# Editing a minibinder against an Entamoeba protein

The target was the 5-nitroimidazole antibiotic resistance protein from Entamoeba.

Target sequence: MNYTTSCITRKNSEIEETRAIEIIKNGEYGFMAMVDEESNSGYGVPINYAFDGIQNLYFHGGNGKKIKILKKNPKVSFTVVGKTCIVPEQFTDHYESVMCFGTICFDLSQEEKIKGIELIIDKYSSEYKEKGMKMVGSAVEKMSVYKLVINSFSGKVNK

Starting minibinder: SKMTDAEFDAFVESEKFQEIADAAAYAAEQSEDDGDPMDRNSSLSLFFREAARYIREWEEENQ

This is the structural model for those sequences.
Amino acid sequence: MNYTTSCITRKNSEIEETRAIEIIKNGEYGFMAMVDEESNSGYGVPINYAFDGIQNLYFHGGNGKKIKILKKNPKVSFTVVGKTCIVPEQFTDHYESVMCFGTICFDLSQEEKIKGIELIIDKYSSEYKEKGMKMVGSAVEKMSVYKLVINSFSGKVNK
Amino acid sequence: SKMTDAEFDAFVESEKFQEIADAAAYAAEQSEDDGDPMDRNSSLSLFFREAARYIREWEEENQ
């Protein structure tokens, strides 16, 4: 995936690529923005994710409005907000965020589904990983997993 | 009493576990995305939560 500054208008608010990757890796959840072609409007949801450390974000989910929208147009942006701190006495806030752009991919192989679910368990339920992975081994074909393939990303900070 | 590792292994291989997985997959397939589009908790399936609930109920019955 390519780090870019094309969506950042102030040079002093750019973050280094390695810091942006850390924000993606350590972010609790993010916001997925998509194009609802039927209504010709934006549609966006907060959603938990797991990053593979390379270019893929994995999601676990079933059917629904976002899945219907994404099957018609899989191009999305995905924003992860890092640390934030309002500084009222200075009329400012300290923040960090990363915006990813890419394409949603369905129809993962069984092997890639297992990888994605393992990453999710590692992030959100690591203390129960052994039991979680036994459950996966017995039922992975019944699980819905999809991914975002990140093409480009950029980060912004106000220190 | 707590479910032992052997009891957990038996449960995961059981017909009951597969019924839970099938019911969760069916419920996910039938859902409209209007149930809770702001629910971030899509990282764990309905299936994991229902299996955990079954284990808790089993443990309560075996006190």
């Amino acid at each position: 995936m390519n780090y870019t500054t094309s969506c950042i208008t102030r040079k002093n608010s750019e973050i280094e690529e390695t810091r942006a990757i850390e924000i993606i890796k350590n972010g609790e959840y993010g916001f997925m923005a998509m194009v609802d072609e039927e209504s010709n409007s934006g549609y966006g949801v907060p959603i938990n994710y797991a990053f593979d450390g390379i270019q893929n974000l994995y999601f676990h989910g079933g059917n629904g409005k976002k899945i219907k929208i994404l099957k018609k147009n899989p191009k999305v942006s995905f924003t992860v907000v890092g640390k934030t701190c309002i500084v009222p006495e200075q009329f400012t806030d300290h923040y960090e965020s990363v915006m990813c752009f890419g394409t949603i991919c369905f129809d993962l192989s069984q092997e890639e589904k297992i990888k994605g679910i393992e990453l999710i368990i590692d992030k959100y339920s690591s203390e129960y990983k052994e039991k979680g992975m036994k459950m996966v081994g017995s039922a992975v074909e019944k699980m819905s997993v999809y991914k975002l393939v990140i093409n480009s990303f950029s980060g912004k900070v106000n220190k | 009493s707590k479910m032992t590792d052997a009891e957990f292994d038996a449960f995961v291989e059981s017909e009951k576990f597969q019924e839970i997985a099938d019911a969760a997959a069916y419920a996910a397939e039938q859902s409209e995305d209007d149930g809770d589009p702001m629910d971030r908790n899509s990282s764990l399936s309905l299936f994991f939560r229902e299996a955990a609930r079954y284990i808790r109920e089993w443990e309560e019955e075996n006190q």

All structures and outcomes described here are computed predictions, and none has been measured experimentally.

## 1. M38Q, S43P, A51V

Together, the binder edits M38Q, S43P and A51V were predicted to be neutral. Glutamine loosened the loop's contact with target P46, while proline in helix 3 settled against target H60 and G61. Valine met target M135, as alanine had. Loss and gain may have cancelled, and the starting sequence remained the working design.

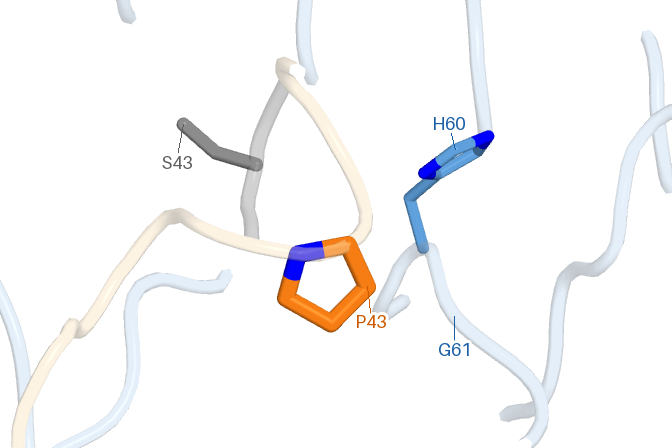
S43P beside target H60 and G61, with the old side chain gray, the new one orange and target residues blue. The close-ups each come from a single predicted structure, whose polar contacts are dashed; the description keeps to bonds found in a majority of the models.

## 2. V12D, S42Y, S43Q

The mutant carrying V12D, S42Y and S43Q was predicted to be highly deleterious. The binder's V12 backbone had hydrogen-bonded to target S138, and its S42 to the backbone of target H60, which S43 only grazed. The mutant could not be placed reliably, so crowding near H60 and a misplaced charge in helix 1 were only possible causes.

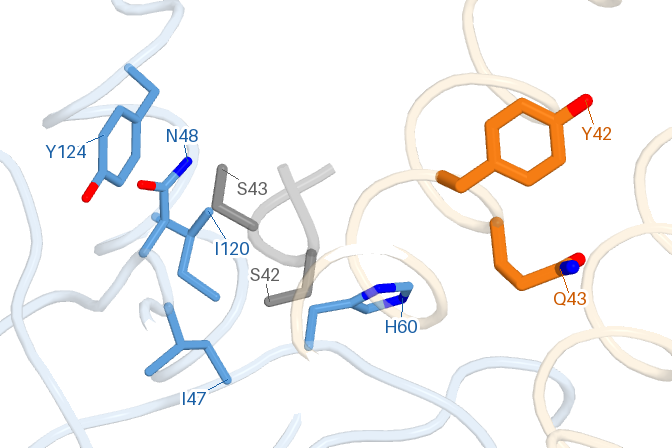
S43Q and S42Y laid onto the earlier pose, near target N48, H60 and I120.

## 3. F8W, D33W, R40T

Combining F8W, D33W and R40T was predicted to destabilize the complex. Binder F8 had rested against target K131, K134 and M135, while loop residues D33 and R40 had formed salt bridges with target K66 and E28, respectively. No dependable structure emerged, but removing both charges plausibly loosened the loop.

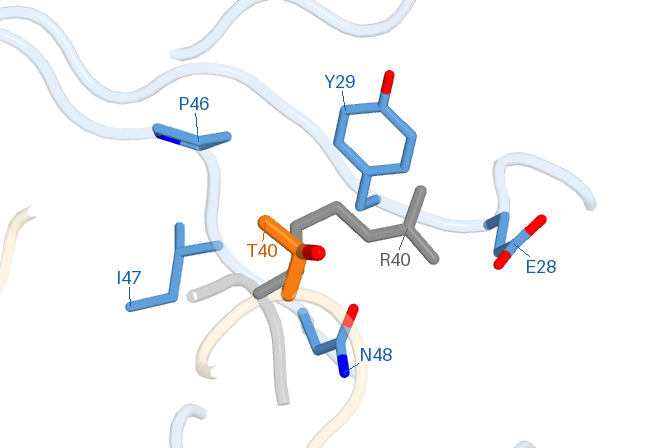
R40T with target E28, Y29, P46, I47 and N48.

## 4. F17M, S45R, F47Y

F17M, S45R and F47Y were predicted to be harmful as a set. Tyrosine kept the ring's contacts with target M135, A139 and M143 and added hydrogen bonds to S138 and the M135 backbone. However, binder V12 and Q18 lost their own bonds to S138, and methionine at position 17 no longer lay against it. Arginine, like serine, only brushed target H60. The new hydrogen bonds may have come at the expense of existing ones.

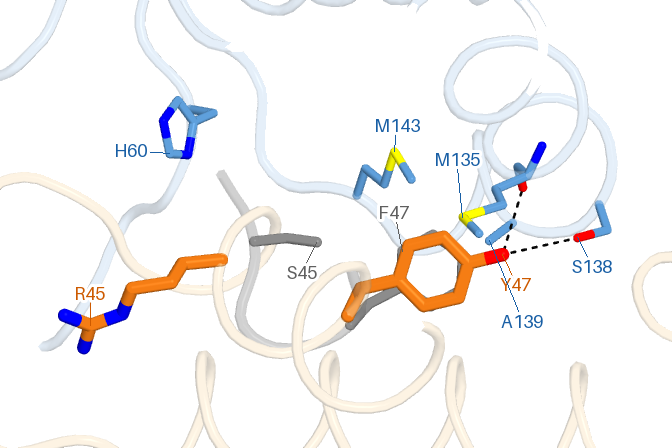
F47Y and S45R with target H60, M135, S138, A139 and M143.

## 5. F17H, A25P, E32R

With F17H, A25P and E32R, the predicted effect was deleterious, and the binding geometry was uncertain. Binder F17 had covered target M135 and S138, and binder E32 had paired with target K68. A more polar ring, a reversed charge or a proline interrupting helix 2 could each have contributed.

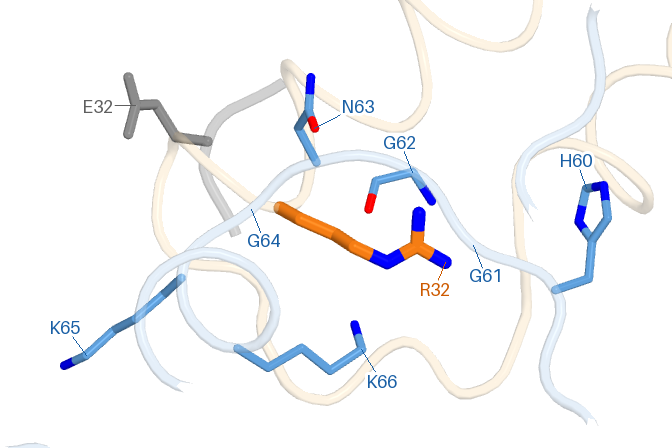
E32R laid onto the earlier pose, beside target H60 through K66.

## 6. F8K, A25R, R40L

F8K, A25R and R40L were predicted to destabilize the complex greatly. Lysine replaced a ring lying against target K131 and K134, arginine entered near target K142, and leucine could not retain the salt bridge to target E28. Charge repulsion was a reasonable inference, though no reliable model supported it.

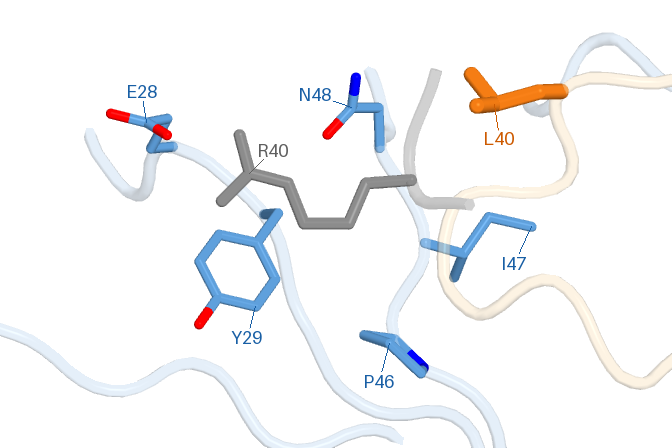
R40L laid onto the earlier pose, near target E28, Y29 and P46.

## 7. V12E, P37E, F47W

This mutant, with V12E, P37E and F47W, was predicted to be very harmful. Binder P37 had skimmed target Y43, V45 and P46, a largely nonpolar setting for an acid. Tryptophan may also have been too large for the site at target M135, A139 and M143. The new contacts could not be established.

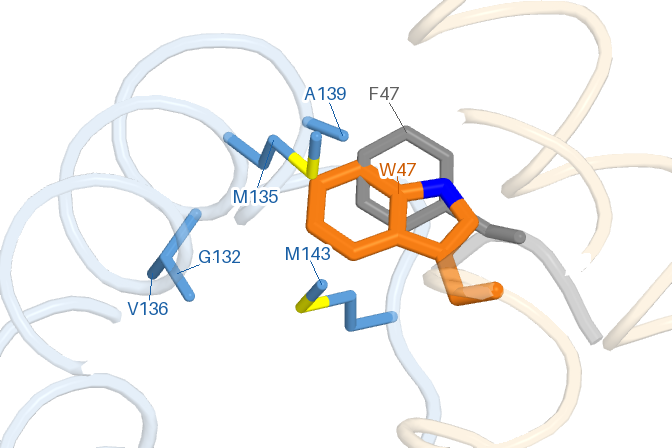
F47W with target G132, M135, V136, A139 and M143.

## 8. D33N, N41V, F47L

D33N, N41V and F47L were predicted to be harmless, but were not retained. Asparagine gave up the salt bridge to target K66, valine found no lasting partner, and leucine only just reached target A139 and M143. New contacts elsewhere, from binder Q18 to target S138 and K142 and from binder D39 to target V45, may have compensated.

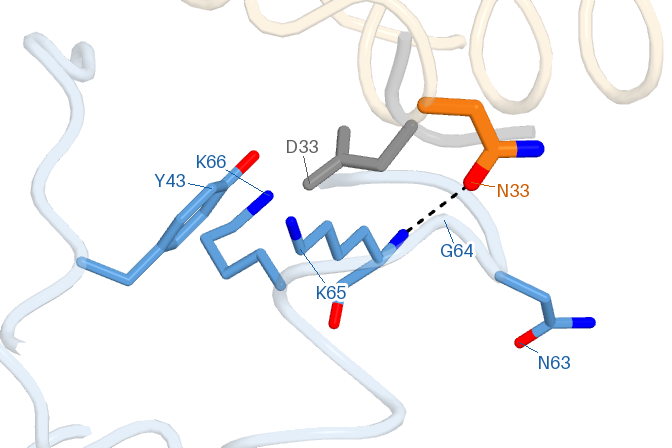
D33N with target Y43 and N63 through K66.

## 9. M3F, F47L, R56E

M3F, F47L and R56E were predicted to be highly beneficial, and this mutant became the working design. Positions 3 and 56 had no persistent target contact before or after, and leucine touched target M135, A139 and M143 more lightly than phenylalanine had.

The binder shifted, however. Its F17 reached target A139 and its D34 hydrogen-bonded to target Y43, while its R40 left target E28, Y29 and P46. The edited residues' own contacts did not explain the gain, and F47L had also appeared in a neutral mutant, so no single edit could be credited.

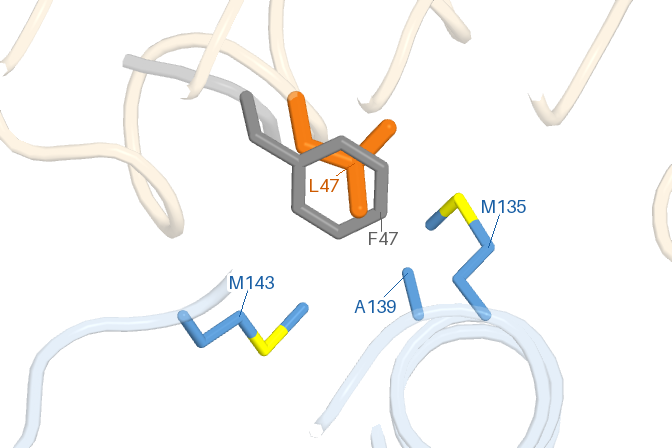
F47L with target M135, A139 and M143.

## 10. V12H, E13V, D34L

Introducing V12H, E13V and D34L was predicted to be strongly deleterious. In the shifted arrangement, binder D34 had hydrogen-bonded to target Y43 and the K65 and K66 backbone, and formed a salt bridge with K66. Leucine's side chain could supply none of these bonds. Binder V12 had also leaned on target M135, whereas E13 was peripheral. Losing the aspartate was a likely cause, although the mutant's placement was unresolved.

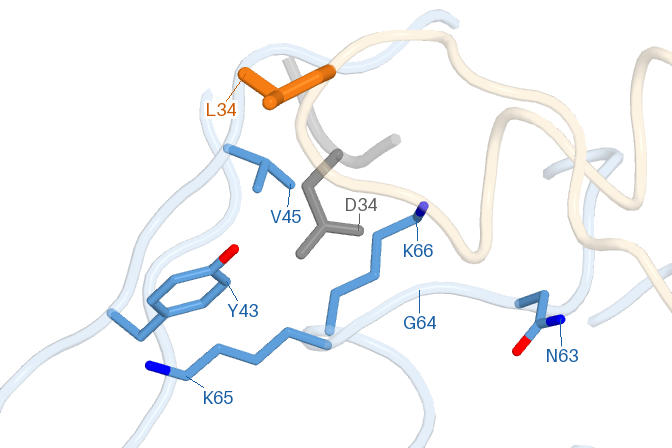
D34L laid onto the earlier pose, among target Y43, V45, K65 and K66.

## 11. D39T, R40K, S43P

D39T, R40K and S43P were predicted to stabilize the complex greatly, and all three entered the working design. Position 39 exchanged a salt bridge with target K66 for hydrogen bonds to the side chain and backbone of target H60. Proline replaced serine's bond to the target S144 backbone with close packing against M143 and S144, and binder L47 drew against target M135 and M143. Neither residue at position 40 engaged the target steadily.

S43P had been part of a neutral mutant before the shift, when it faced target H60, so any value it had may have depended on its surroundings.

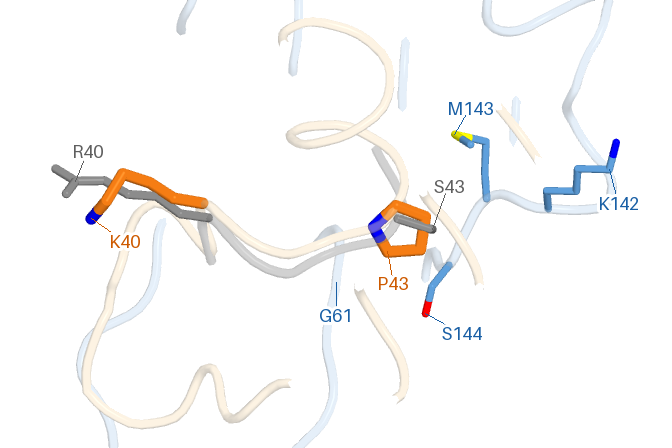
S43P and R40K with target G61, K142, M143 and S144.

## 12. F8Y, V12F, A51L

The combination of F8Y, V12F and A51L was predicted to be severely harmful. All three binder positions had bordered target M135, and all three side chains grew. Overfilling that space was plausible, but the mutant yielded no trustworthy arrangement to inspect.

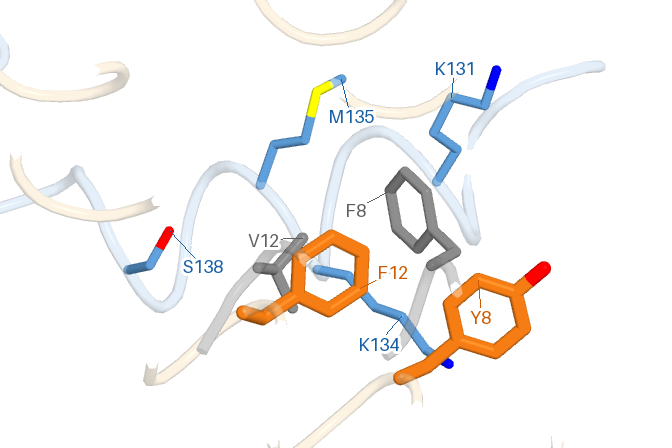
V12F and F8Y with target K131, K134, M135 and S138.

## 13. Q18H, D22F, F48L

Q18H, D22F and F48L were predicted to be deleterious. Histidine still bonded to target S138 and phenylalanine lay along target K142, but that lysine lost both its hydrogen bond and its salt bridge from helix 2. Leucine at position 48 kept target M135 while losing I121 and G132. New nonpolar contacts elsewhere apparently did not make up the difference.

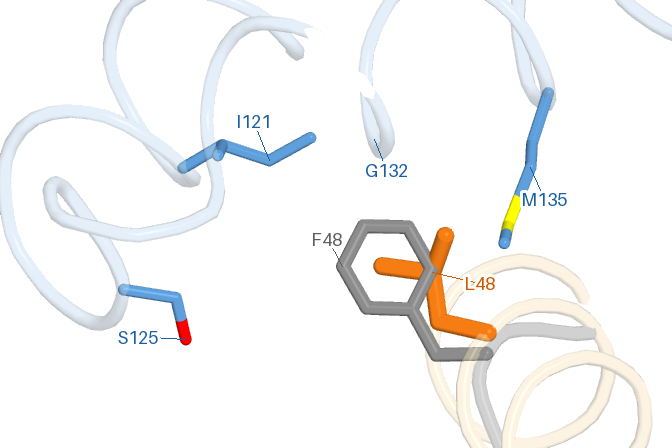
F48L with target I121, S125, G132 and M135.

## 14. D33S, P37L, T39V

Together, D33S, P37L and T39V were predicted to destabilize the complex markedly. Positions 33 and 37 kept their backbone bonds to target N63 and N48. Valine, similar to threonine in shape but lacking its hydroxyl, lost the hydrogen bonds to target H60, and the binder's M38 backbone let go of H60 too. This pointed to T39V without isolating it.

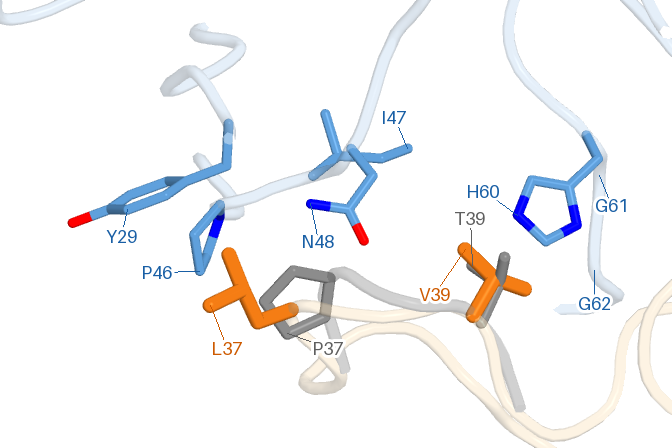
P37L and T39V with target Y29, P46, N48 and H60.

## 15. A21E, L47F, A51L

For A21E, L47F and A51L, the predicted effect was very harmful. Binder L47 had fitted against target M135 and M143, with the two alanines lying just off target A139 and M135. No convincing complex was obtained. Added bulk may have been responsible, since the starting design had accommodated F47 in a different arrangement and alongside A51.

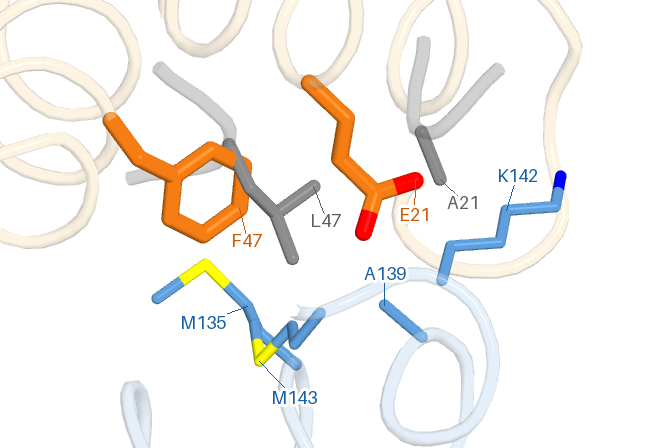
L47F and A21E with target M135, A139, K142 and M143.

## 16. E32D, M38Q, A51S

E32D, M38Q and A51S were predicted to be neutral, leaving the working design unchanged. The shorter acid lost a hydrogen bond to the target K65 backbone, position 38 lost its backbone bond to target H60, and serine stayed at the fringe of target M135. Added contacts, including binder F17 with target A139 and binder T39 with target I47, may have offset the losses.

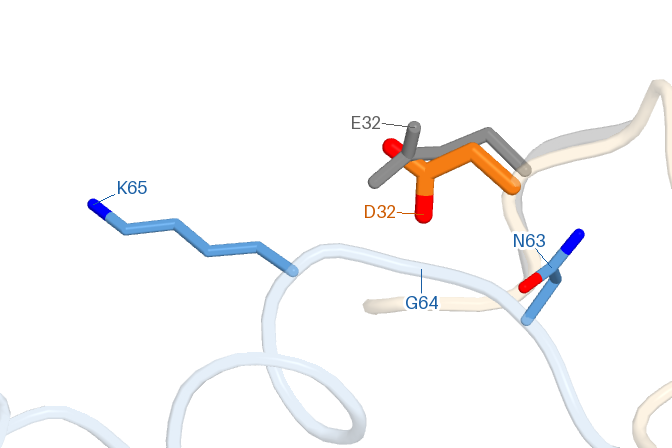
E32D with target N63, G64 and K65.

## The resulting design and the target's preferences

Mutant 11 was the best overall. Its accumulated edits, M3F, D39T, R40K, S43P, F47L and R56E, were predicted to be highly beneficial relative to the start, and its interface was modelled with confidence.

Final sequence: SKFTDAEFDAFVESEKFQEIADAAAYAAEQSEDDGDPMTKNSPLSLLFREAARYIEEWEEENQ

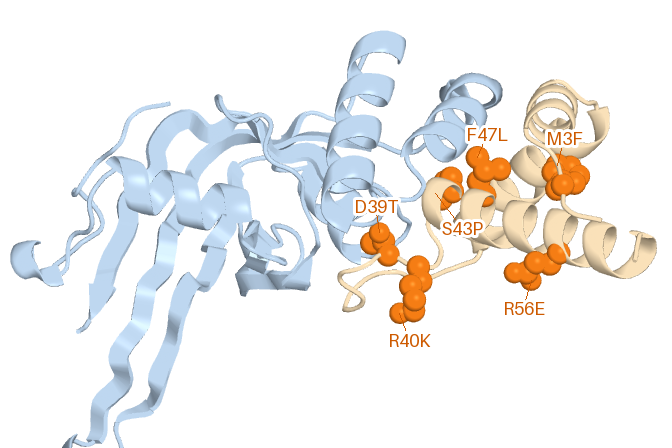
The final complex, with the target pale blue, the binder pale orange and side chains that differ from the start as orange spheres.

The predictions favored a closely fitted nonpolar cluster around target M135, supplied by binder F8, V12, F17, L47 and F48, with P43 and L44 extending it over target M143. At its rim they favored acids facing lysines: binder D5, D9 and D22 paired with target K131, K134 and K142, and the amide of binder Q18 linked target S138 and K142. In the binder's loop, they favored aspartate at position 34 for target Y43, K65 and K66, and a small hydroxyl-bearing side chain at 39 for target H60.

Mutants that added much bulk or a charge to the cluster, or removed these polar anchors, were disfavored, whereas binder positions 32, 38 and 51 tolerated modest changes. Because edits always came in groups, each preference for a single position remained an inference.